# Redesigning an antibody against a WG repeat protein

An aspartate, the last of three in a row, sits just before a glycine in a loop of the target, a WG repeat-containing protein from a Poribacteria bacterium. The binder is an antibody Fv, numbered sequentially along each chain. Every structure and outcome here is computed, and none comes from a measurement.

Target sequence, possibly a single domain: MIADKKDRPKTIDQDKRIVISSPSNGKTPFSDGLAAIKVGKKWGFIDDDGKMIIQPQFEEANSFSEGSAKVKFNGQWVRIDKTGTITGQVE

Starting antibody: VH: EVKLVESGGGLVKPGGSLKLSCAASGFLFVLIRMSWVRQTADKRLEWVASIDLDDDTDYSGSVKGRFTISRDIARNILYLQMSSLRSEDTAMYYCARSGVTGKFLKHWGQGTLVTVSS VL: DVVVTQTPLSLPVSLGDQASISCRSSEVSVDDDGDSLLEWYLQKPGQSPKLLIYKVSNRFPGVPDRFSGSGSGTDFTLKISRVEAEDLGVYYCFDNSDSSKKFGGGTKLEIK

A model of the two together, with the target as the first chain:
Amino acid sequence: MIADKKDRPKTIDQDKRIVISSPSNGKTPFSDGLAAIKVGKKWGFIDDDGKMIIQPQFEEANSFSEGSAKVKFNGQWVRIDKTGTITGQVE
Amino acid sequence: EVKLVESGGGLVKPGGSLKLSCAASGFLFVLIRMSWVRQTADKRLEWVASIDLDDDTDYSGSVKGRFTISRDIARNILYLQMSSLRSEDTAMYYCARSGVTGKFLKHWGQGTLVTVSS
Amino acid sequence: DVVVTQTPLSLPVSLGDQASISCRSSEVSVDDDGDSLLEWYLQKPGQSPKLLIYKVSNRFPGVPDRFSGSGSGTDFTLKISRVEAEDLGVYYCFDNSDSSKKFGGGTKLEIK
Repeated sequence: MIADKKDRPKTIDQDKRIVISSPSNGKTPFSDGLAAIKVGKKWGFIDDDGKMIIQPQFEEANSFSEGSAKVKFNGQWVRIDKTGTITGQVE
Repeated sequence: EVKLVESGGGLVKPGGSLKLSCAASGFLFVLIRMSWVRQTADKRLEWVASIDLDDDTDYSGSVKGRFTISRDIARNILYLQMSSLRSEDTAMYYCARSGVTGKFLKHWGQGTLVTVSS
Repeated sequence: DVVVTQTPLSLPVSLGDQASISCRSSEVSVDDDGDSLLEWYLQKPGQSPKLLIYKVSNRFPGVPDRFSGSGSGTDFTLKISRVEAEDLGVYYCFDNSDSSKKFGGGTKLEIK
């Protein structure tokens, strides 16, 4: 039984500190075709094939929605597009 | 790109052992459910074994207790250790992978042939 | 044990024909979301199997829309609206539920 798939990040490999954002039961971690994944201390984004699309570089990351995501970069929350390019600041 | 390459097949006598490998590249291997599927000469397909996240394993009844699926995450290699081989284990052995979500087998290797014969 | 039965075993067609392949499971099985994990694969001569359809009716990216899957419960169907030469080969259904993990016996789609 996978009881740890609630609204908390799920650790995949503790030795390499790989964590994927895994929402509640029945929901996919993917939005707009990308899922946030933490490798070591930084967040990046993968596709459903497990290919790294946006390399780990963010301190925090939210899921994509309508083509953009809010992520924390160098202490500041910014908005990025699906290529990982900063398109604006949030805070 | 995603790439799966099986190796380790060959001719072996009944009762013998053989270890198959599947070298994987192009994705974060640790995230992906991996499976072995075999095809006999009559073209029938049989699921053999799967390994999921946290190394949770499952086996078909025909191989349970004789085969062990495992993986080396650091090297991106899936294994199938086969023991107590029988003539009915003769088949082309494919490694296959799912997506990060879902169970369906998105990508298959080209296979490695195992022949169990006296 | 679950038994997955595929009919017909051989399906001779002319190019442009419609084709229909039946897959029947001896047990109803669904995942936690209530979805049947019934999949369709095509193996062309000399190749590994390739995914066509997952969860009964979802076409895998790149699969032409002339392929459609349907069904529920224990009975499932793959239809090809207009067979092309590239569609020839052996079709397999697969019940990928944890209680099953069984392929059908295959259907060879061939000319005439």

That aspartate is target D49, and it begins in salt bridges with heavy R97 and K106 of CDR-H3. Nearby, CDR-H1 lies against target G50 and the strand residues I12 and I37. Each variant is built on the working design, the best so far, and compared with it.

1. Heavy L53M, G99A and V100A together come out far behind in the prediction. No reliable binding position emerges. Heavy L53 had rested on target I12, G99 had grazed D48, and V100 had pressed against F30 and D48. Shrinking that valine may remove useful hydrophobic surface, but the three swaps cannot be separated.

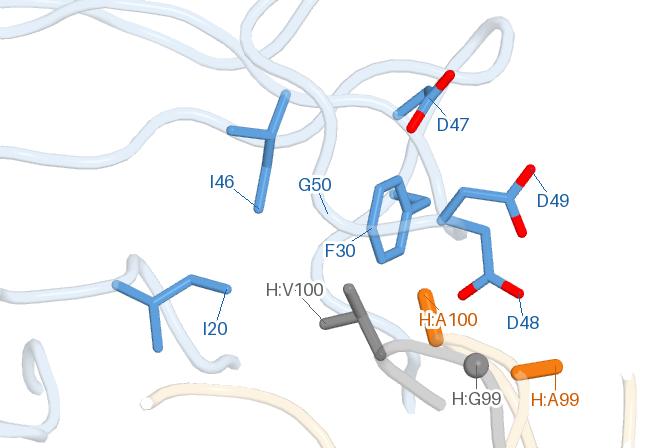
Heavy V100A and G99A overlaid on the earlier pose near target F30 and D48, with old side chains gray, new ones orange and target residues blue. The close-ups each come from a single predicted structure, whose polar contacts are dashed; a bond that most other predictions lack is treated as absent in the text.

2. With heavy D58S, S98G and G99I, predicted affinity is higher, and this variant becomes the working design. Heavy I99 leans on target D48 where glycine hardly reached, and heavy K106 and H107 settle against D49, although heavy T101 loses its hydrogen bonds to D48. Positions 58 and 98 have no lasting contact before or after. Closer packing around the aspartates is a plausible reason, with the credit shared.

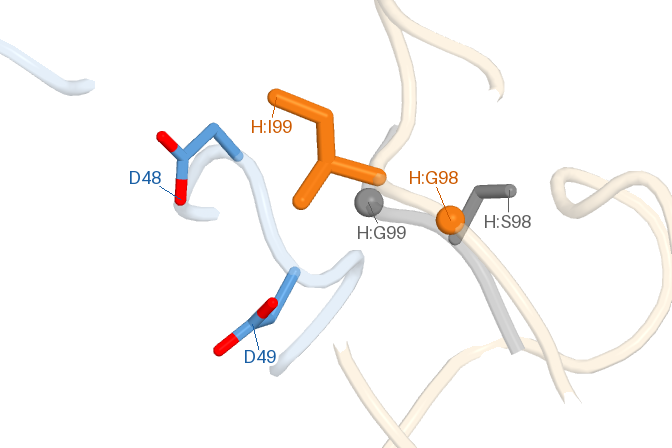
Heavy G99I and S98G beside target D48 and D49.

3. Heavy D52Y, L53W and I99D make a far poorer predicted binder, with no dependable placement on the target. Heavy D52 had been free of steady contact, L53 had touched target K10, and I99 had met D48. An aspartate at 99 could be repelled by the acidic loop, and the two new aromatics may also be hard to fit.

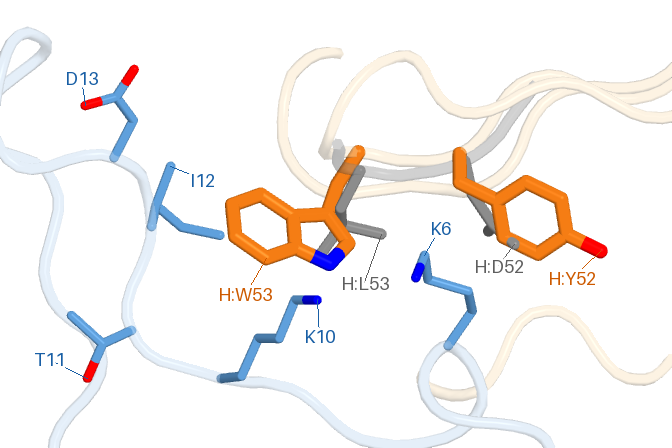
Heavy L53W and D52Y overlaid on the earlier pose near target K10 and I12.

4. Combining heavy L28N and L53R with light D32L leaves predicted affinity much lower. The antibody shifts. Heavy N28 gives up the leucine's contact with target M52, and its backbone pairs with D49 instead of G50. Heavy R53 moves from target K10 to I20, while light 32 stays clear. Heavy F27 leaves target G50 and heavy L31 leaves I12, suggesting that CDR-H1 has been unseated.

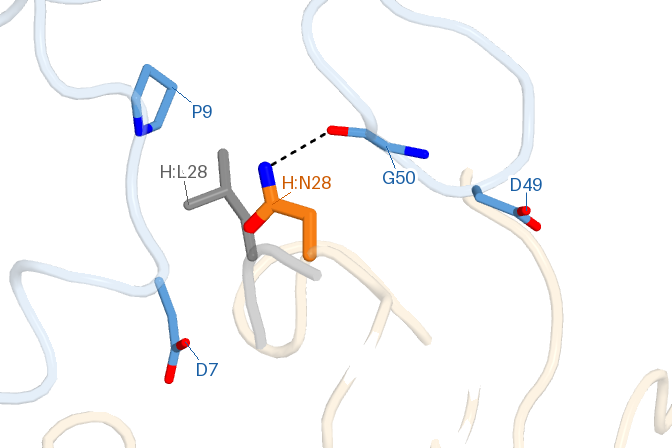
Heavy L28N near target D49 and G50, with the old binder overlaid on the new pose.

5. Heavy V30Y, T101N and G102H come out behind in the prediction. Heavy Y30 meets target I12 as the valine did, and position 102 remains out of contact. Heavy N101 only brushes target T28, P29 and F30, whereas the threonine sat against F30, perhaps helped by its methyl group. Contacts with target M52, I37 and D49 also loosen elsewhere.

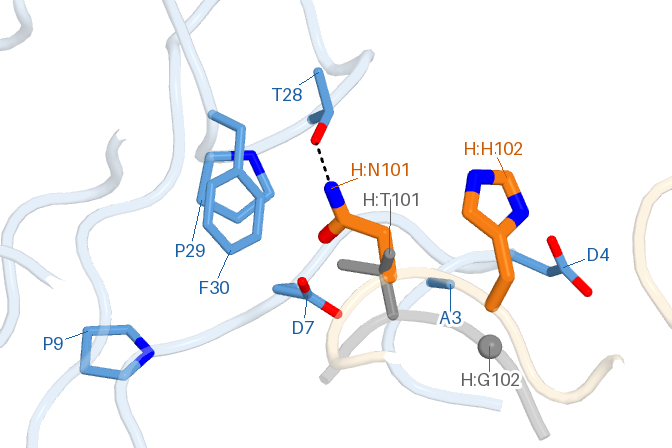
Heavy T101N and G102H near target T28, P29 and F30.

6. Light D32Y leaves predicted affinity about the same. The tyrosine reaches target K5 and K6, where the aspartate had no steady partner, and light D33 gains a salt bridge with K6. These lysines near the target's N-terminus seem to offer little, and the swap is not kept.

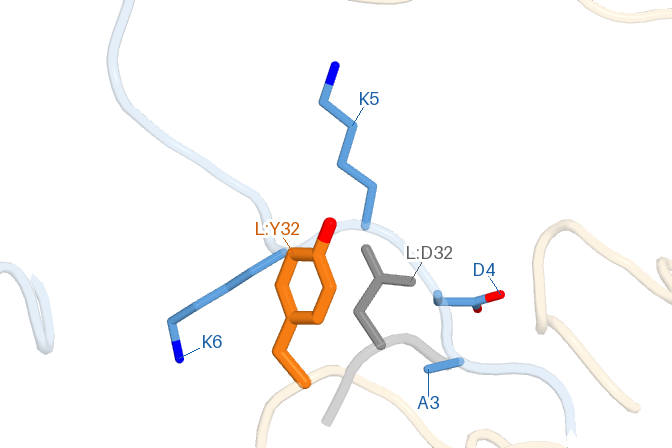
Light D32Y beside target K5 and K6.

7. Light D98K comes out about level in the prediction. The antibody moves on the target, but neither residue at this CDR-L3 position holds a contact, which may be why reversing the charge matters so little. The working design stands.

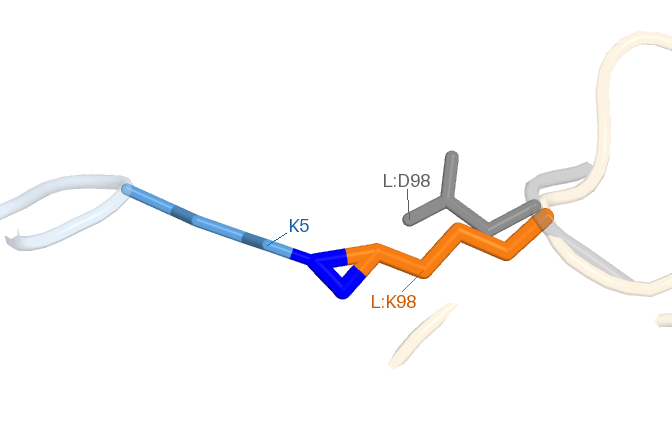
Light D98K and target K5, with the old binder overlaid on the new pose.

8. Heavy L28V gives a better predicted binder and is carried forward. The backbone hydrogen bond to target G50 survives, while the side chain trades M52 for I37. The pose adjusts, and heavy T101 again hydrogen-bonds to target D48. This lone swap suggests that a shorter, branched hydrophobic residue fits better between the target's loop and strand.

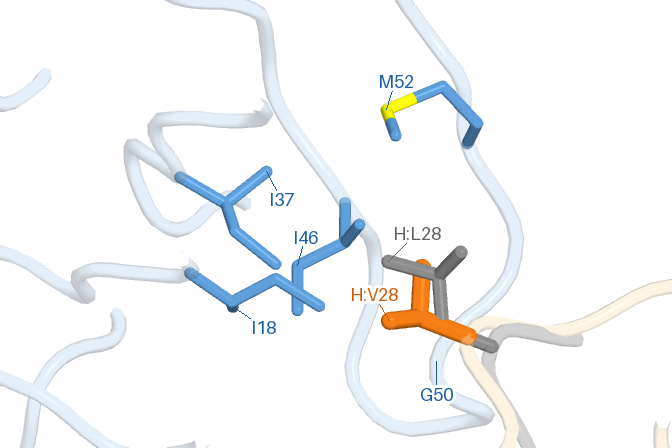
Heavy L28V among target I37, G50 and M52.

9. After heavy D52V and R97K, predicted affinity is essentially unchanged, and neither swap is kept. Heavy K97 reproduces the arginine's salt bridge and hydrogen bond to target D49, so either positive side chain appears to serve. Position 52 stays off the target. A shift in pose parts heavy L31 from target I37 and heavy H107 from D49, at no evident net cost.

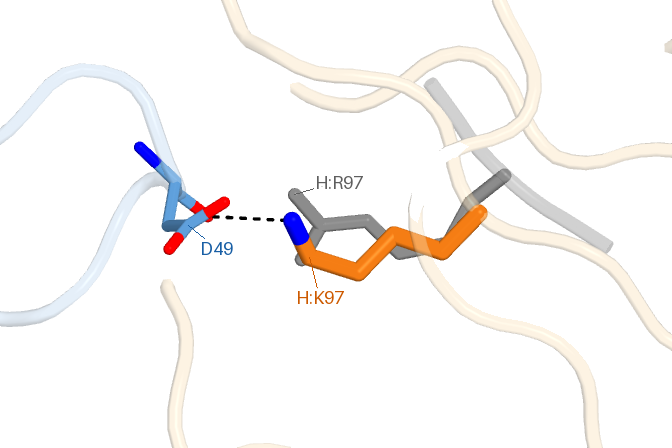
Heavy R97K facing target D49.

10. Heavy L31W, L53R and T101N fall far behind in the prediction. The variant finds no trustworthy pose. The original residues had covered much of the site: heavy L31 on target I12 and I37, L53 on I12, and T101 on F30 and D48. Tryptophan may be too bulky for the isoleucine patch, though any of the swaps could contribute.

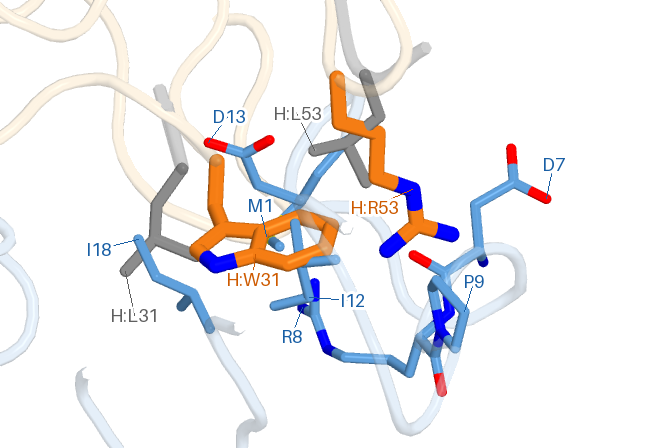
Heavy L31W and L53R overlaid on the earlier pose near target I12, D13 and I18.

11. Pairing heavy V30A with light F60L yields higher predicted affinity, and both enter the working design. Heavy V30 had pressed on target D13 and I18, while alanine just skims these and I12. Light 60, in CDR-L2, has no steady contact in either form. Relief of crowding is possible, but the contacts do not settle which swap helps.

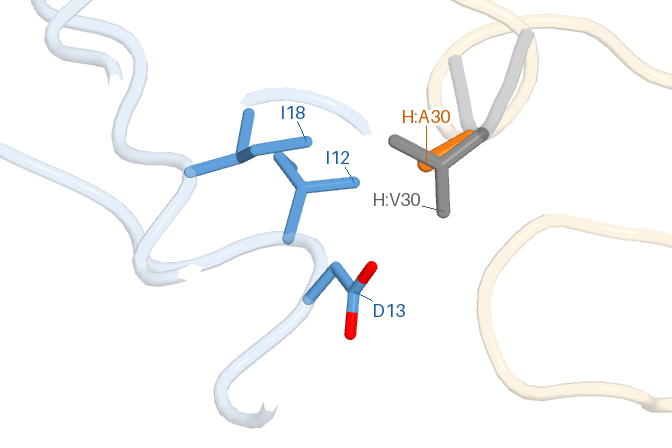
Heavy V30A beside target I12, D13 and I18.

12. Heavy L53K with F104Y is neither a better nor a poorer predicted binder, so the working design stays. Lysine drops the leucine's faint touch on target I12, and position 104 stays out of contact. Heavy L31 slides from target I12 to I18. At this stage, leucine at 53 looks dispensable.

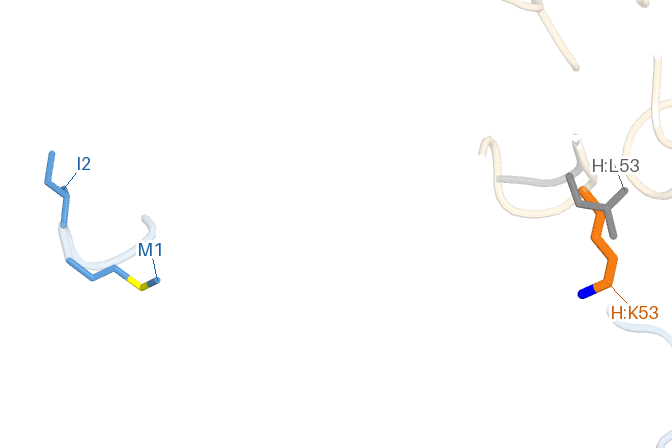
Heavy L53K with target M1 and I2.

13. Heavy I32F alone makes predicted affinity much lower. Isoleucine had hardly touched target D49, whereas phenylalanine pushes against D49 and G50. The antibody shifts, heavy F27 loses its packing and V28 its backbone bond with G50, and heavy V100 no longer rests on D48. New polar contacts with target K10 and K16 do not compensate. The ring probably wedges the antibody away from the loop.

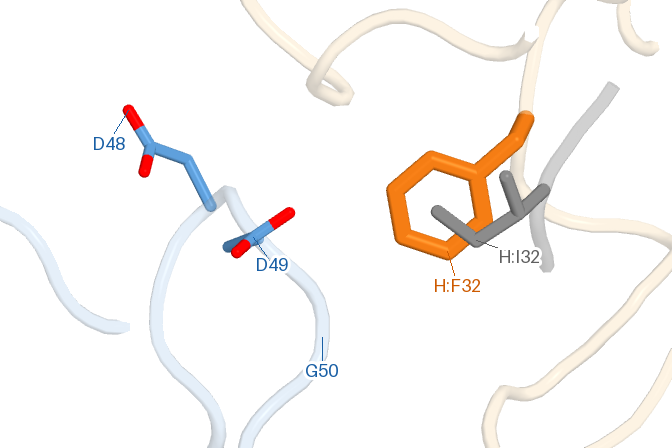
Heavy I32F against target D48, D49 and G50.

14. Heavy A30M plus I99Y comes out well behind in the prediction, by a large margin. Methionine lies more firmly on target I12 and I18 than alanine did, and tyrosine contacts D48 just as isoleucine had. The contacts do not explain the drop, though both swaps add bulk where room may be limited.

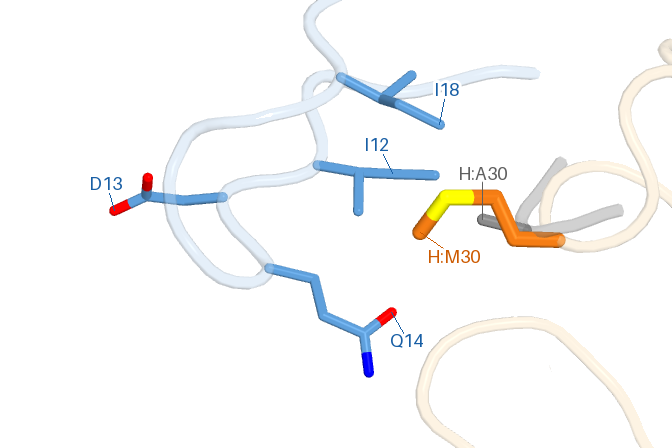
Heavy A30M near target I12, D13 and I18.

15. Heavy G26R and D52S produce a poorer predicted binder. Heavy R26 only grazes target K51, as glycine did, and heavy S52 picks up a faint contact with D4. Positive charge beside a lysine, or the loss of glycine's flexibility, could be responsible, but no lost contact accounts for it.

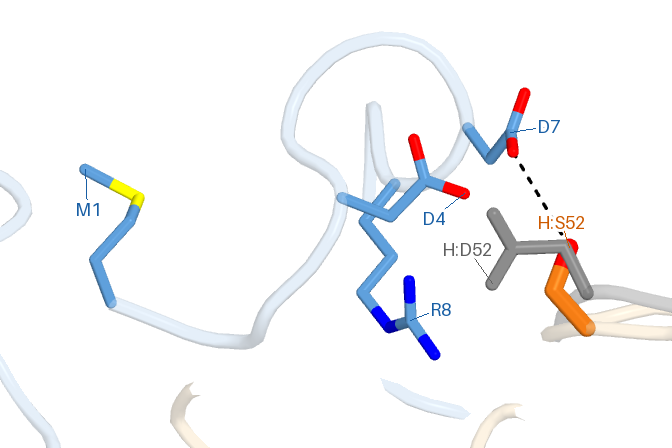
Heavy D52S near target D4 and D7.

The best design overall is variant 11, carrying heavy L28V, V30A, D58S, S98G and G99I, plus light F60L. It is a far better predicted binder than the start, although confidence in its modelled interface is only moderate.

Final antibody: VH: EVKLVESGGGLVKPGGSLKLSCAASGFVFALIRMSWVRQTADKRLEWVASIDLDDDTSYSGSVKGRFTISRDIARNILYLQMSSLRSEDTAMYYCARGIVTGKFLKHWGQGTLVTVSS VL: DVVVTQTPLSLPVSLGDQASISCRSSEVSVDDDGDSLLEWYLQKPGQSPKLLIYKVSNRLPGVPDRFSGSGSGTDFTLKISRVEAEDLGVYYCFDNSDSSKKFGGGTKLEIK

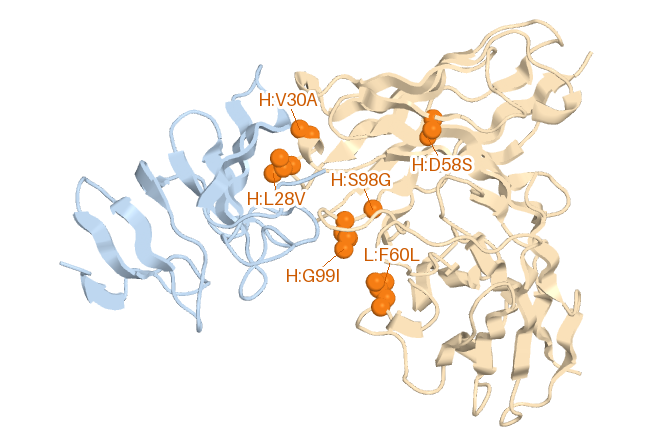
The final complex, with the target pale blue, the binder pale orange and side chains that differ from the start as orange spheres.

The predictions favor a heavy-chain grip on the target's D48–G50 loop. Target D49 takes a positive partner at heavy 97, either arginine or lysine, supported by heavy K106 and H107. Target D48 and F30 suit the branched run of heavy I99, V100 and T101, with the threonine adding hydrogen bonds. Target G50 pairs with the backbone of heavy 28 and lies against heavy F27. The isoleucines call for modest hydrophobic side chains: heavy V28 on target I37 and heavy L31 on I12, with a small residue at heavy 30.

The clearest thing to avoid is an aromatic ring like phenylalanine at heavy 32. Bulk at heavy 30 or 31, asparagine at heavy 28 or 101, and aspartate or tyrosine at heavy 99 also look unfavorable, though each appears only alongside other swaps. Extra light-chain contact with the target's N-terminal lysines brings no predicted gain.